Fitting an antibody to a DUF1905 domain-containing protein

This site on a DUF1905 domain-containing protein from Actinomycetes poses a mixed chemical problem. Its loops place aromatic rings beside glycines, with lysines nearby, so a binder must cover greasy surface while satisfying backbone polar groups and charges.

Target sequence: MEATFDGELIYWRGPSPWHFVRVPDAVADAIHAEAAELTYGWGCIPASVRTGDTTWTTSLFPKDGSYLVPVKFAVLRAEELDLGDMVRLTLRIGPTTR

Starting antibody Fv: VH: QVQLVQSGAEVKKPGASVKVSCKASGYTFTKHDMHWVRQAPGQGLEWVGWINPNSGKTFYAQKFRGRVTMTRDTSISTAYMELSRLRSDDTAVYYCARLSSRDDIGPGWLDPWGRGTLVTVSS VL: QAVLTQPPSVSGAPGQRVTISCTGSSSNIGDGYSVHWYQQLPGTAPKLLIYENNKRPSGVPDRFSGSKSGTSASLAITGLQAEDEADYYCQSYDDSIHGGVFGGGTQLTVL

This is the structural model for those sequences.
Amino acid sequence: MEATFDGELIYWRGPSPWHFVRVPDAVADAIHAEAAELTYGWGCIPASVRTGDTTWTTSLFPKDGSYLVPVKFAVLRAEELDLGDMVRLTLRIGPTTR
Amino acid sequence: QVQLVQSGAEVKKPGASVKVSCKASGYTFTKHDMHWVRQAPGQGLEWVGWINPNSGKTFYAQKFRGRVTMTRDTSISTAYMELSRLRSDDTAVYYCARLSSRDDIGPGWLDPWGRGTLVTVSS
Amino acid sequence: QAVLTQPPSVSGAPGQRVTISCTGSSSNIGDGYSVHWYQQLPGTAPKLLIYENNKRPSGVPDRFSGSKSGTSASLAITGLQAEDEADYYCQSYDDSIHGGVFGGGTQLTVL
Repeated sequence: MEATFDGELIYWRGPSPWHFVRVPDAVADAIHAEAAELTYGWGCIPASVRTGDTTWTTSLFPKDGSYLVPVKFAVLRAEELDLGDMVRLTLRIGPTTR
Repeated sequence: QVQLVQSGAEVKKPGASVKVSCKASGYTFTKHDMHWVRQAPGQGLEWVGWINPNSGKTFYAQKFRGRVTMTRDTSISTAYMELSRLRSDDTAVYYCARLSSRDDIGPGWLDPWGRGTLVTVSS
Repeated sequence: QAVLTQPPSVSGAPGQRVTISCTGSSSNIGDGYSVHWYQQLPGTAPKLLIYENNKRPSGVPDRFSGSKSGTSASLAITGLQAEDEADYYCQSYDDSIHGGVFGGGTQLTVL
């Protein structure tokens, strides 16, 4: 599946403390409907993500009935993102997320 | 108490197949992915793959794709790993291990582990 | 899949402190993924020793501790005892393969 959405860049001190964007509830519902087929072990869902001109691979973290999208430091630097920015993400998940 | 009980040791010839079982108890079997890890004599841990017991979805390390099949039977809380076209370098202890995480937030770690199943491939 | 690098062996006398390193890369530990440690006593299955970098499961003594910095992690054992003689493995998660990755293991000998 593929989805495009806006979200706030947040910092969360979870098991892997990073900057994240929380998936909106409507998109989370769509991911959740596929999650039984997309659970790839290790507690994460593999994903390909794009913002601006930058694409990266990561793994979604299930949290509080939704998912967190990790935004890696290299992406923050390349797209000049700061904590609290609203960012537009294009998220791809499924059998062929390369 | 969470436990993983594995089937007994097996001796196989090259070219044969082996199927190892892992019976889980003490937790909801379908809520935790099951991993398989092997260890050749005197060697380190080598990840083989995992199965989601709820959906039956699997993912195999590239080295084993085409030779390994992981299945489960939810009615008896048992996971299975079958390895075909056995070679002498497949001689190893094969472990099942449950994926655990904090509050279901990944990535997780492996706890507990089964006691292991020795598979010997003699040529 | 030994993506993480550990020394093959370390040794120490009873009562001493030893450390075991675990070196990864920017796609695993360097991305901020947590490190977990397993202890494998001779002839037994691995057992969870440390999770989420520095947390101890119930029953693991506080002389075992972990830390993580940059692309590396470390397991420290203080007050070394004979029963600590075992193999130790680190494990993390790697985004390039979308899966768990292990260290090659470290054999600890108690002199």

All structures and outcomes here are computed, and none has been checked by experiment. HC and LC mark the antibody's heavy and light chains, each numbered sequentially; residues without either label belong to the target. Each step is compared with the current lead, initially the starting antibody.

1. Problem: What follows from HC Ile105→Arg, LC Asp31→Ala and LC His98→Ser? Solution: Predicted affinity decreases sharply, and the swaps are dropped. The original residues meet Trp12 and Pro15, Lys72, and Pro46, respectively. The variant cannot be placed reliably, so lost packing and a lost Lys72 salt bridge are only plausible causes.

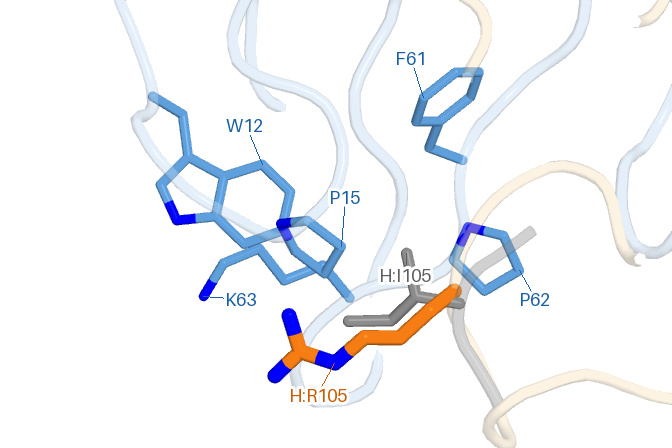
HC Ile105→Arg near Trp12 and Pro15, with the old side chain gray, the new one orange and target residues blue. In every panel, a dashed line is a polar contact in that particular model; the text goes by what most predictions agree on, which may be fewer bonds.

2. Problem: How does CDR-H3 respond to HC Ser101→Arg, HC Arg102→Ser and HC Ile105→Gly? Solution: Predicted binding is improved, and this becomes the current lead. Neither HC Ser101 nor HC Arg102 holds a lasting contact, whereas HC Arg101 hydrogen-bonds to the Gly43 backbone and HC Ser102 grazes Pro15. HC Asp104 takes over the isoleucine's packing against Trp12 and Pro15, perhaps because glycine lets the loop resettle.

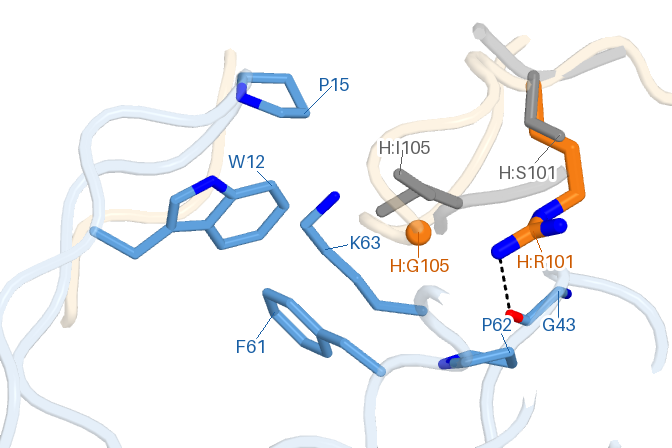
HC Ile105→Gly and HC Ser101→Arg with Trp12, Pro15 and Gly43.

3. Problem: What do HC Pro107→Trp and LC Ser34→Thr do? Solution: They are expected to reduce affinity greatly and are discarded. The proline rests against Cys44 and Phe61, while the serine hydrogen-bonds to Ser16 and the Pro15 backbone. Extra bulk may crowd either spot, but no dependable structure shows this.

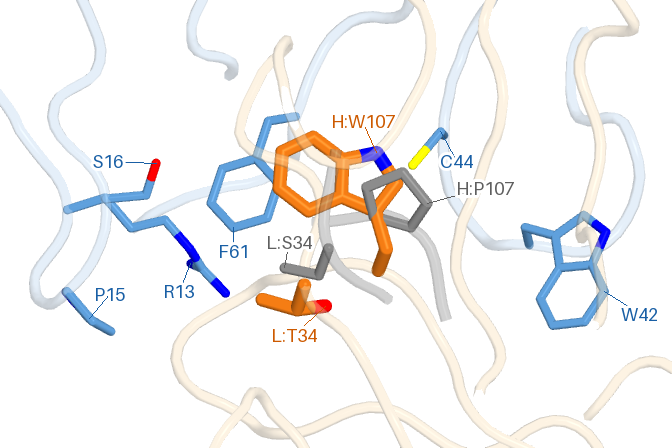
HC Pro107→Trp and LC Ser34→Thr with Pro15, Ser16, Cys44 and Phe61.

4. Problem: What about HC Leu99→Ile with LC Glu52→Asp? Solution: Predicted binding is much reduced, so neither stays. The CDR-H3 leucine contacts Trp42, and the CDR-L2 glutamate contacts Pro15. Branching nearer the backbone or a shorter reach could spoil these fits, although the new arrangement is uncertain.

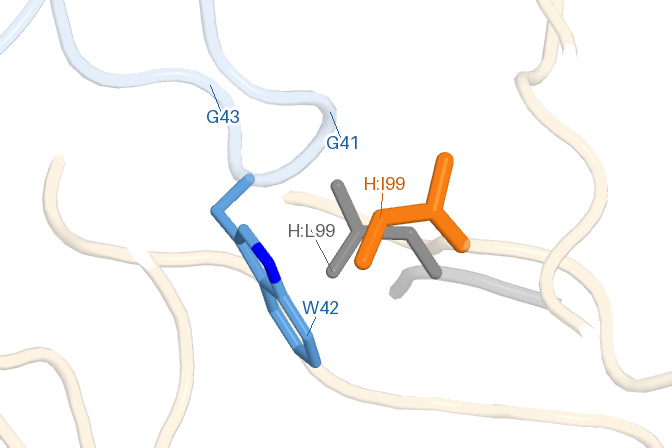
HC Leu99→Ile beside Gly41, Trp42 and Gly43.

5. Problem: How do HC Met34→Ile, HC Trp50→Tyr and LC Gly99→Asn fare? Solution: Predicted affinity increases, and all are kept. In CDR-H2, tyrosine still covers Tyr40 and Gly41, but its hydrogen bond goes to the backbone of Thr39 instead of Tyr40. In CDR-L3, asparagine hydrogen-bonds to Trp42, which glycine only brushes. Either could help; HC position 34 has no persistent target contact before or after.

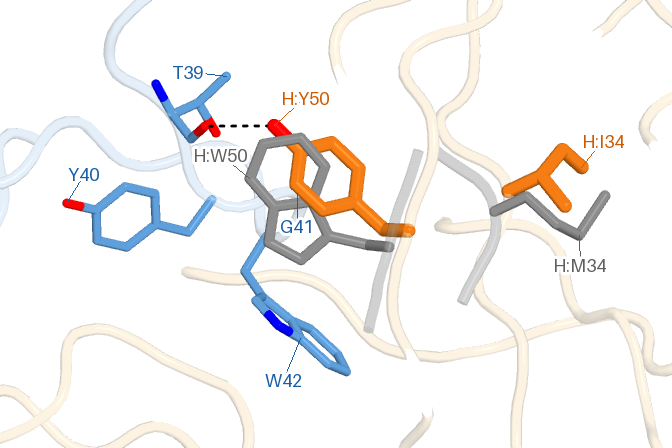
HC Trp50→Tyr and HC Met34→Ile with Thr39 through Trp42.

6. Problem: What results from HC Phe59→Met and HC Arg101→Lys? Solution: The pair is expected to enhance affinity and is carried forward. Methionine lies against Tyr40 as phenylalanine does, while lysine gives up arginine's hold on Gly43. These contacts do not explain the gain.

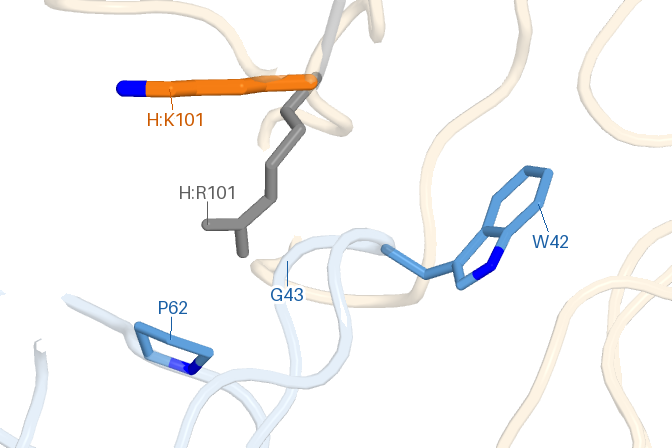
HC Arg101→Lys near Trp42, Gly43 and Pro62.

7. Problem: What happens with HC Pro107→Tyr and LC Gln91→Asn? Solution: Predicted affinity decreases steeply, and the current lead stands. The proline meets Cys44 and Phe61, and the glutamine meets Trp42; their replacements cannot be located with confidence. As in step 3, an aromatic ring may not fit in proline's place, but neither step isolates that swap.

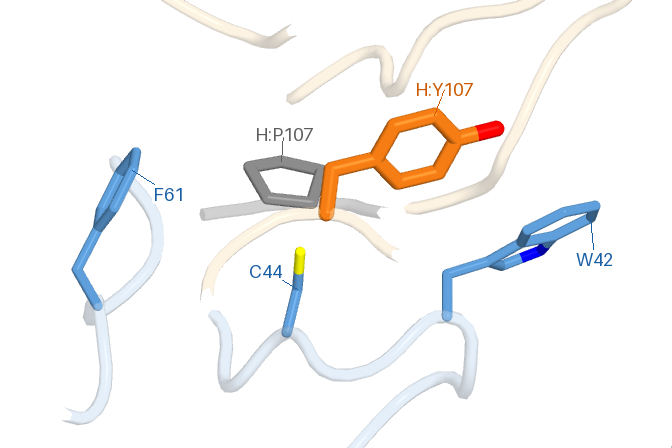
HC Pro107→Tyr with Trp42, Cys44 and Phe61.

8. Problem: Where do HC Leu99→Val, LC Asp31→Met and LC His98→Leu take the design? Solution: Predicted binding is strongly reduced, and none is retained. Valine still touches Trp42, and LC position 98 shifts from Pro46 and Thr57 to Thr58. Methionine reaches Trp18, Pro70 and Lys72 but cannot replace aspartate's salt bridge. LC Asp95 also loses its bridge to Lys72, so an unpartnered charge may contribute.

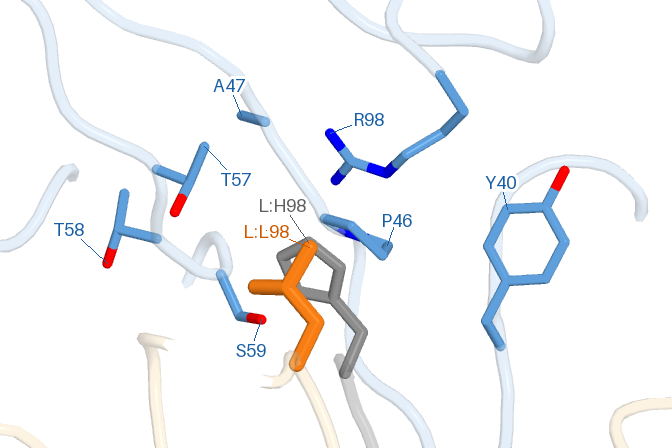
LC His98→Leu near Pro46, Thr57 and Thr58.

9. Problem: What is the effect of HC Leu99→His, HC Gly105→Ile and LC Tyr93→Asn? Solution: Predicted binding is essentially unchanged, so the current lead remains. Histidine keeps contact with Trp42, and isoleucine adds packing around Trp12, Trp18 and Phe20. Asparagine loses tyrosine's hydrogen bond to Ser59 and only skims Trp42. Gains and losses may cancel.

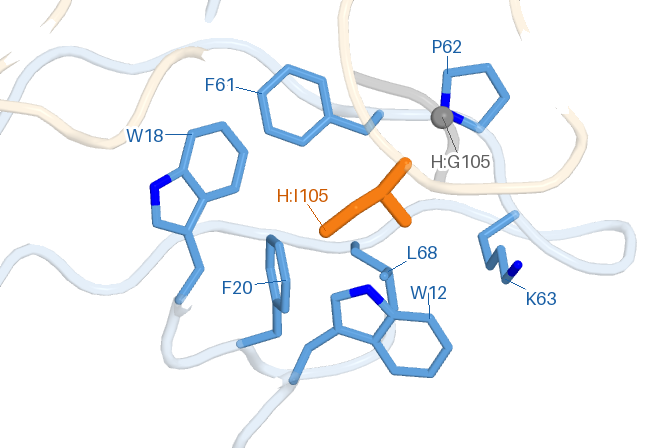
HC Gly105→Ile among Trp12, Trp18, Phe20, Lys63 and Leu68.

10. Problem: How do HC His35→Tyr, HC Leu110→Asn and LC Gln91→Met compare? Solution: A large decrease in predicted affinity rules them out. All these positions border Trp42. Tyrosine moves histidine's hydrogen bond from the Gly41 backbone to that of Trp42, methionine maintains contact, and asparagine largely loses leucine's packing. The pocket around Trp42 probably fits less well.

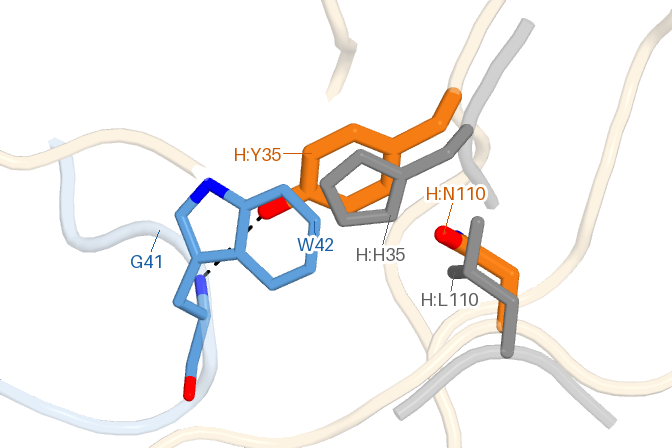
HC His35→Tyr and HC Leu110→Asn beside Gly41 and Trp42.

11. Problem: What does LC Asp31→Ala do alone? Solution: Predicted affinity decreases greatly, so aspartate stays. Alanine at this CDR-L1 position loses both packing and the salt bridge with Lys72, and new contacts elsewhere do not compensate. This suggests that the charge pair matters, and that its loss contributes in steps 1 and 8.

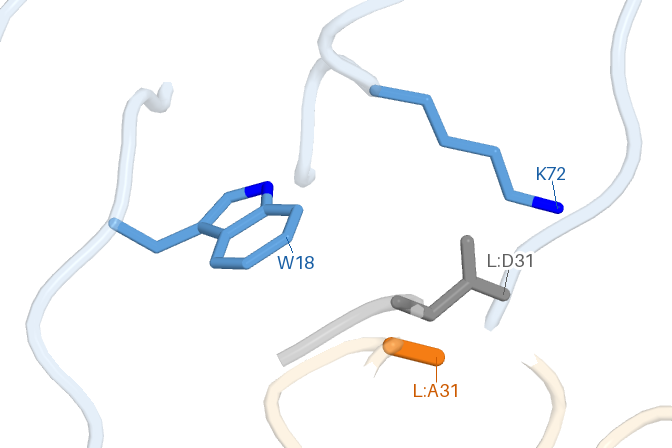
LC Asp31→Ala with Trp18 and Lys72.

12. Problem: What does LC Gly32→Ala do alone? Solution: Predicted binding is improved, and alanine joins the current lead. Glycine's backbone hydrogen bond to Ser16 gives way to packing against Trp18 and Phe61, while neighbouring LC Tyr33 gains a hydrogen bond to the Ser59 backbone. The added methyl plausibly fills a small hydrophobic gap.

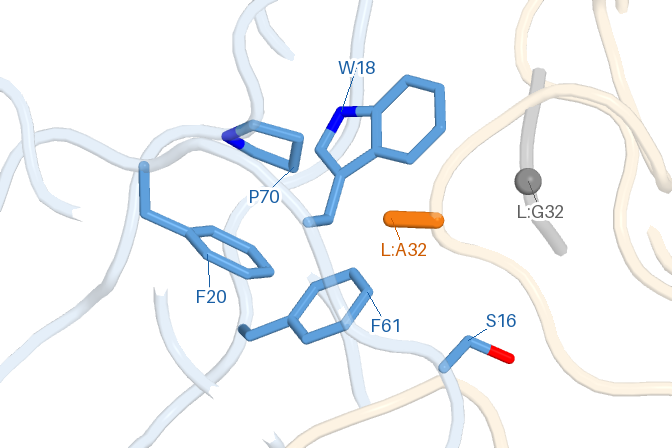
LC Gly32→Ala near Ser16, Trp18 and Phe61.

13. Problem: What comes of HC Gly105→Ile with LC Asp31→Thr? Solution: The pair is expected to reduce affinity sharply and is set aside. Isoleucine gains contact with Trp12, and threonine keeps Trp18 but forfeits the Lys72 salt bridge. Steps 9 and 11 make the missing charge the likelier cause.

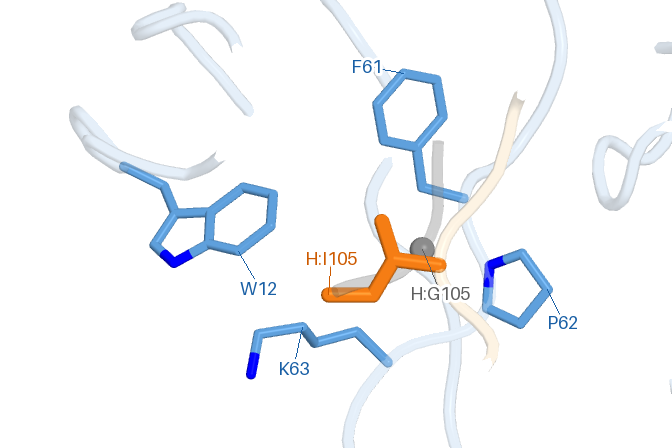
HC Gly105→Ile with Trp12, Phe61 and Pro62.

14. Problem: How does the design respond to HC Gly105→Arg, LC Ala32→Gly and LC Asn99→Ala? Solution: Predicted binding is heavily reduced, and the swaps are dropped. Arginine reaches Phe61 and Pro70, while HC Pro107 loses Cys44 and Phe61. The LC swaps remove the methyl against Trp18 and Phe61 and the hydrogen bond to Trp42. Undoing step 12 probably explains part of the loss.

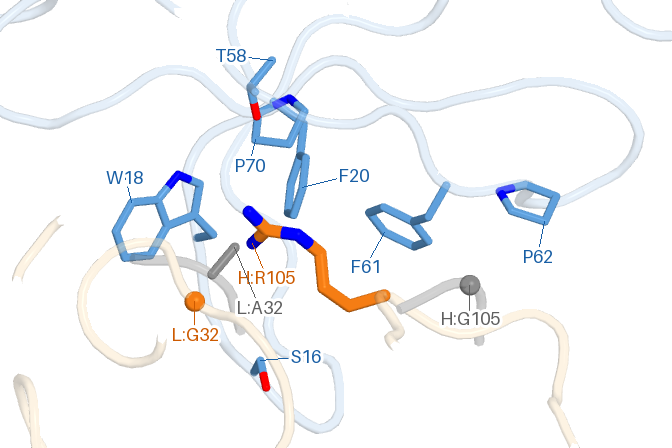
HC Gly105→Arg and LC Ala32→Gly with Ser16, Trp18, Phe61 and Pro70.

15. Problem: What follows from LC Asn99→Met? Solution: Predicted affinity stays about level, and asparagine is retained. Methionine trades the Trp42 hydrogen bond for packing against Tyr40, apparently an even exchange.

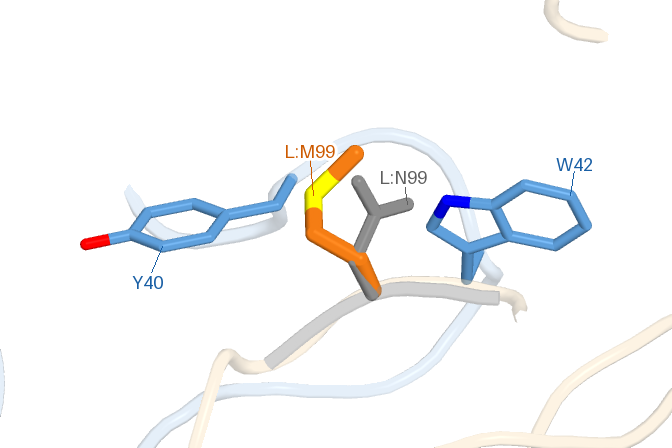
LC Asn99→Met beside Tyr40 and Trp42.

16. Problem: How does HC Lys57→Asn fare? Solution: Predicted binding is roughly unchanged, and lysine stays. This CDR-H2 lysine hydrogen-bonds to the backbones of Glu37 and Thr39, whereas asparagine merely grazes Ala36 and Glu37. Those bonds may add little, perhaps because water can replace them.

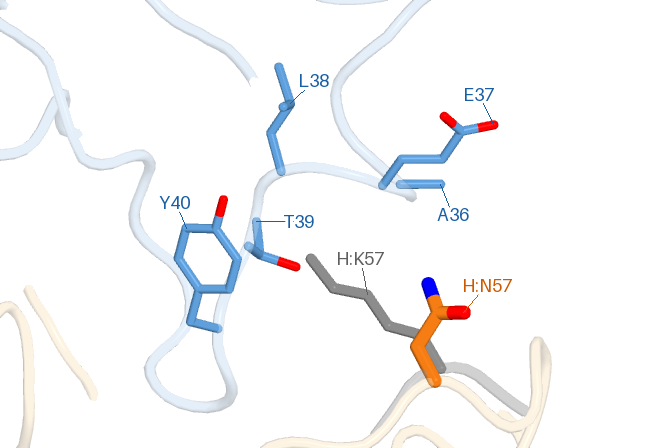
HC Lys57→Asn near Ala36, Glu37 and Thr39.

The best design emerges from step 12 and also carries the swaps of steps 2, 5 and 6. Its predicted binding is greatly improved over the start, and its interface is modelled with confidence.

Final sequence: VH: QVQLVQSGAEVKKPGASVKVSCKASGYTFTKHDIHWVRQAPGQGLEWVGYINPNSGKTMYAQKFRGRVTMTRDTSISTAYMELSRLRSDDTAVYYCARLSKSDDGGPGWLDPWGRGTLVTVSS VL: QAVLTQPPSVSGAPGQRVTISCTGSSSNIGDAYSVHWYQQLPGTAPKLLIYENNKRPSGVPDRFSGSKSGTSASLAITGLQAEDEADYYCQSYDDSIHNGVFGGGTQLTVL

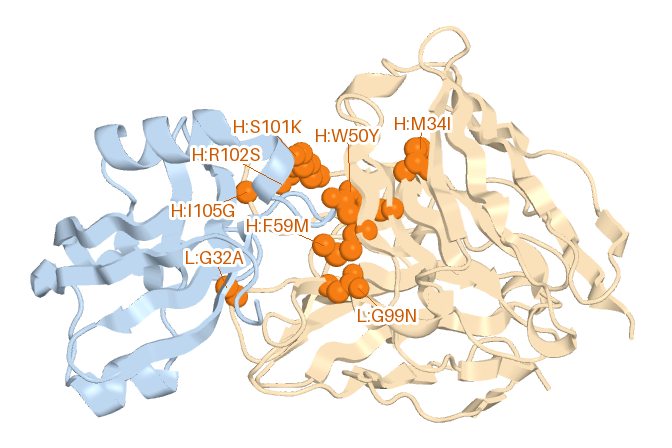
The whole final complex, with the target pale blue, the binder pale orange and side chains that differ from the start as orange spheres.

The predictions favor a binder that encloses Trp42 and hydrogen-bonds to its loop. HC Leu99, HC Leu110, LC Gln91 and LC Tyr93 supply packing, while HC His35, HC Tyr50 and HC Gly108 engage the loop's backbone. The clearest individual preferences are an acidic side chain at LC position 31, facing Lys72 alongside LC Asp95, and a methyl at LC position 32 against Trp18 and Phe61. HC Met59, HC Lys101 and HC Gly105 are favored only as parts of combinations. LC position 99 accepts asparagine or methionine, and HC position 57 lysine or asparagine.

Above all, the predictions argue against neutralizing LC Asp31. More tentatively, since these swaps come only in groups, they disfavor aromatic rings at HC position 107, β-branched residues at HC position 99, and reworking the Trp42 pocket at HC His35, HC Leu110 and LC Gln91 together.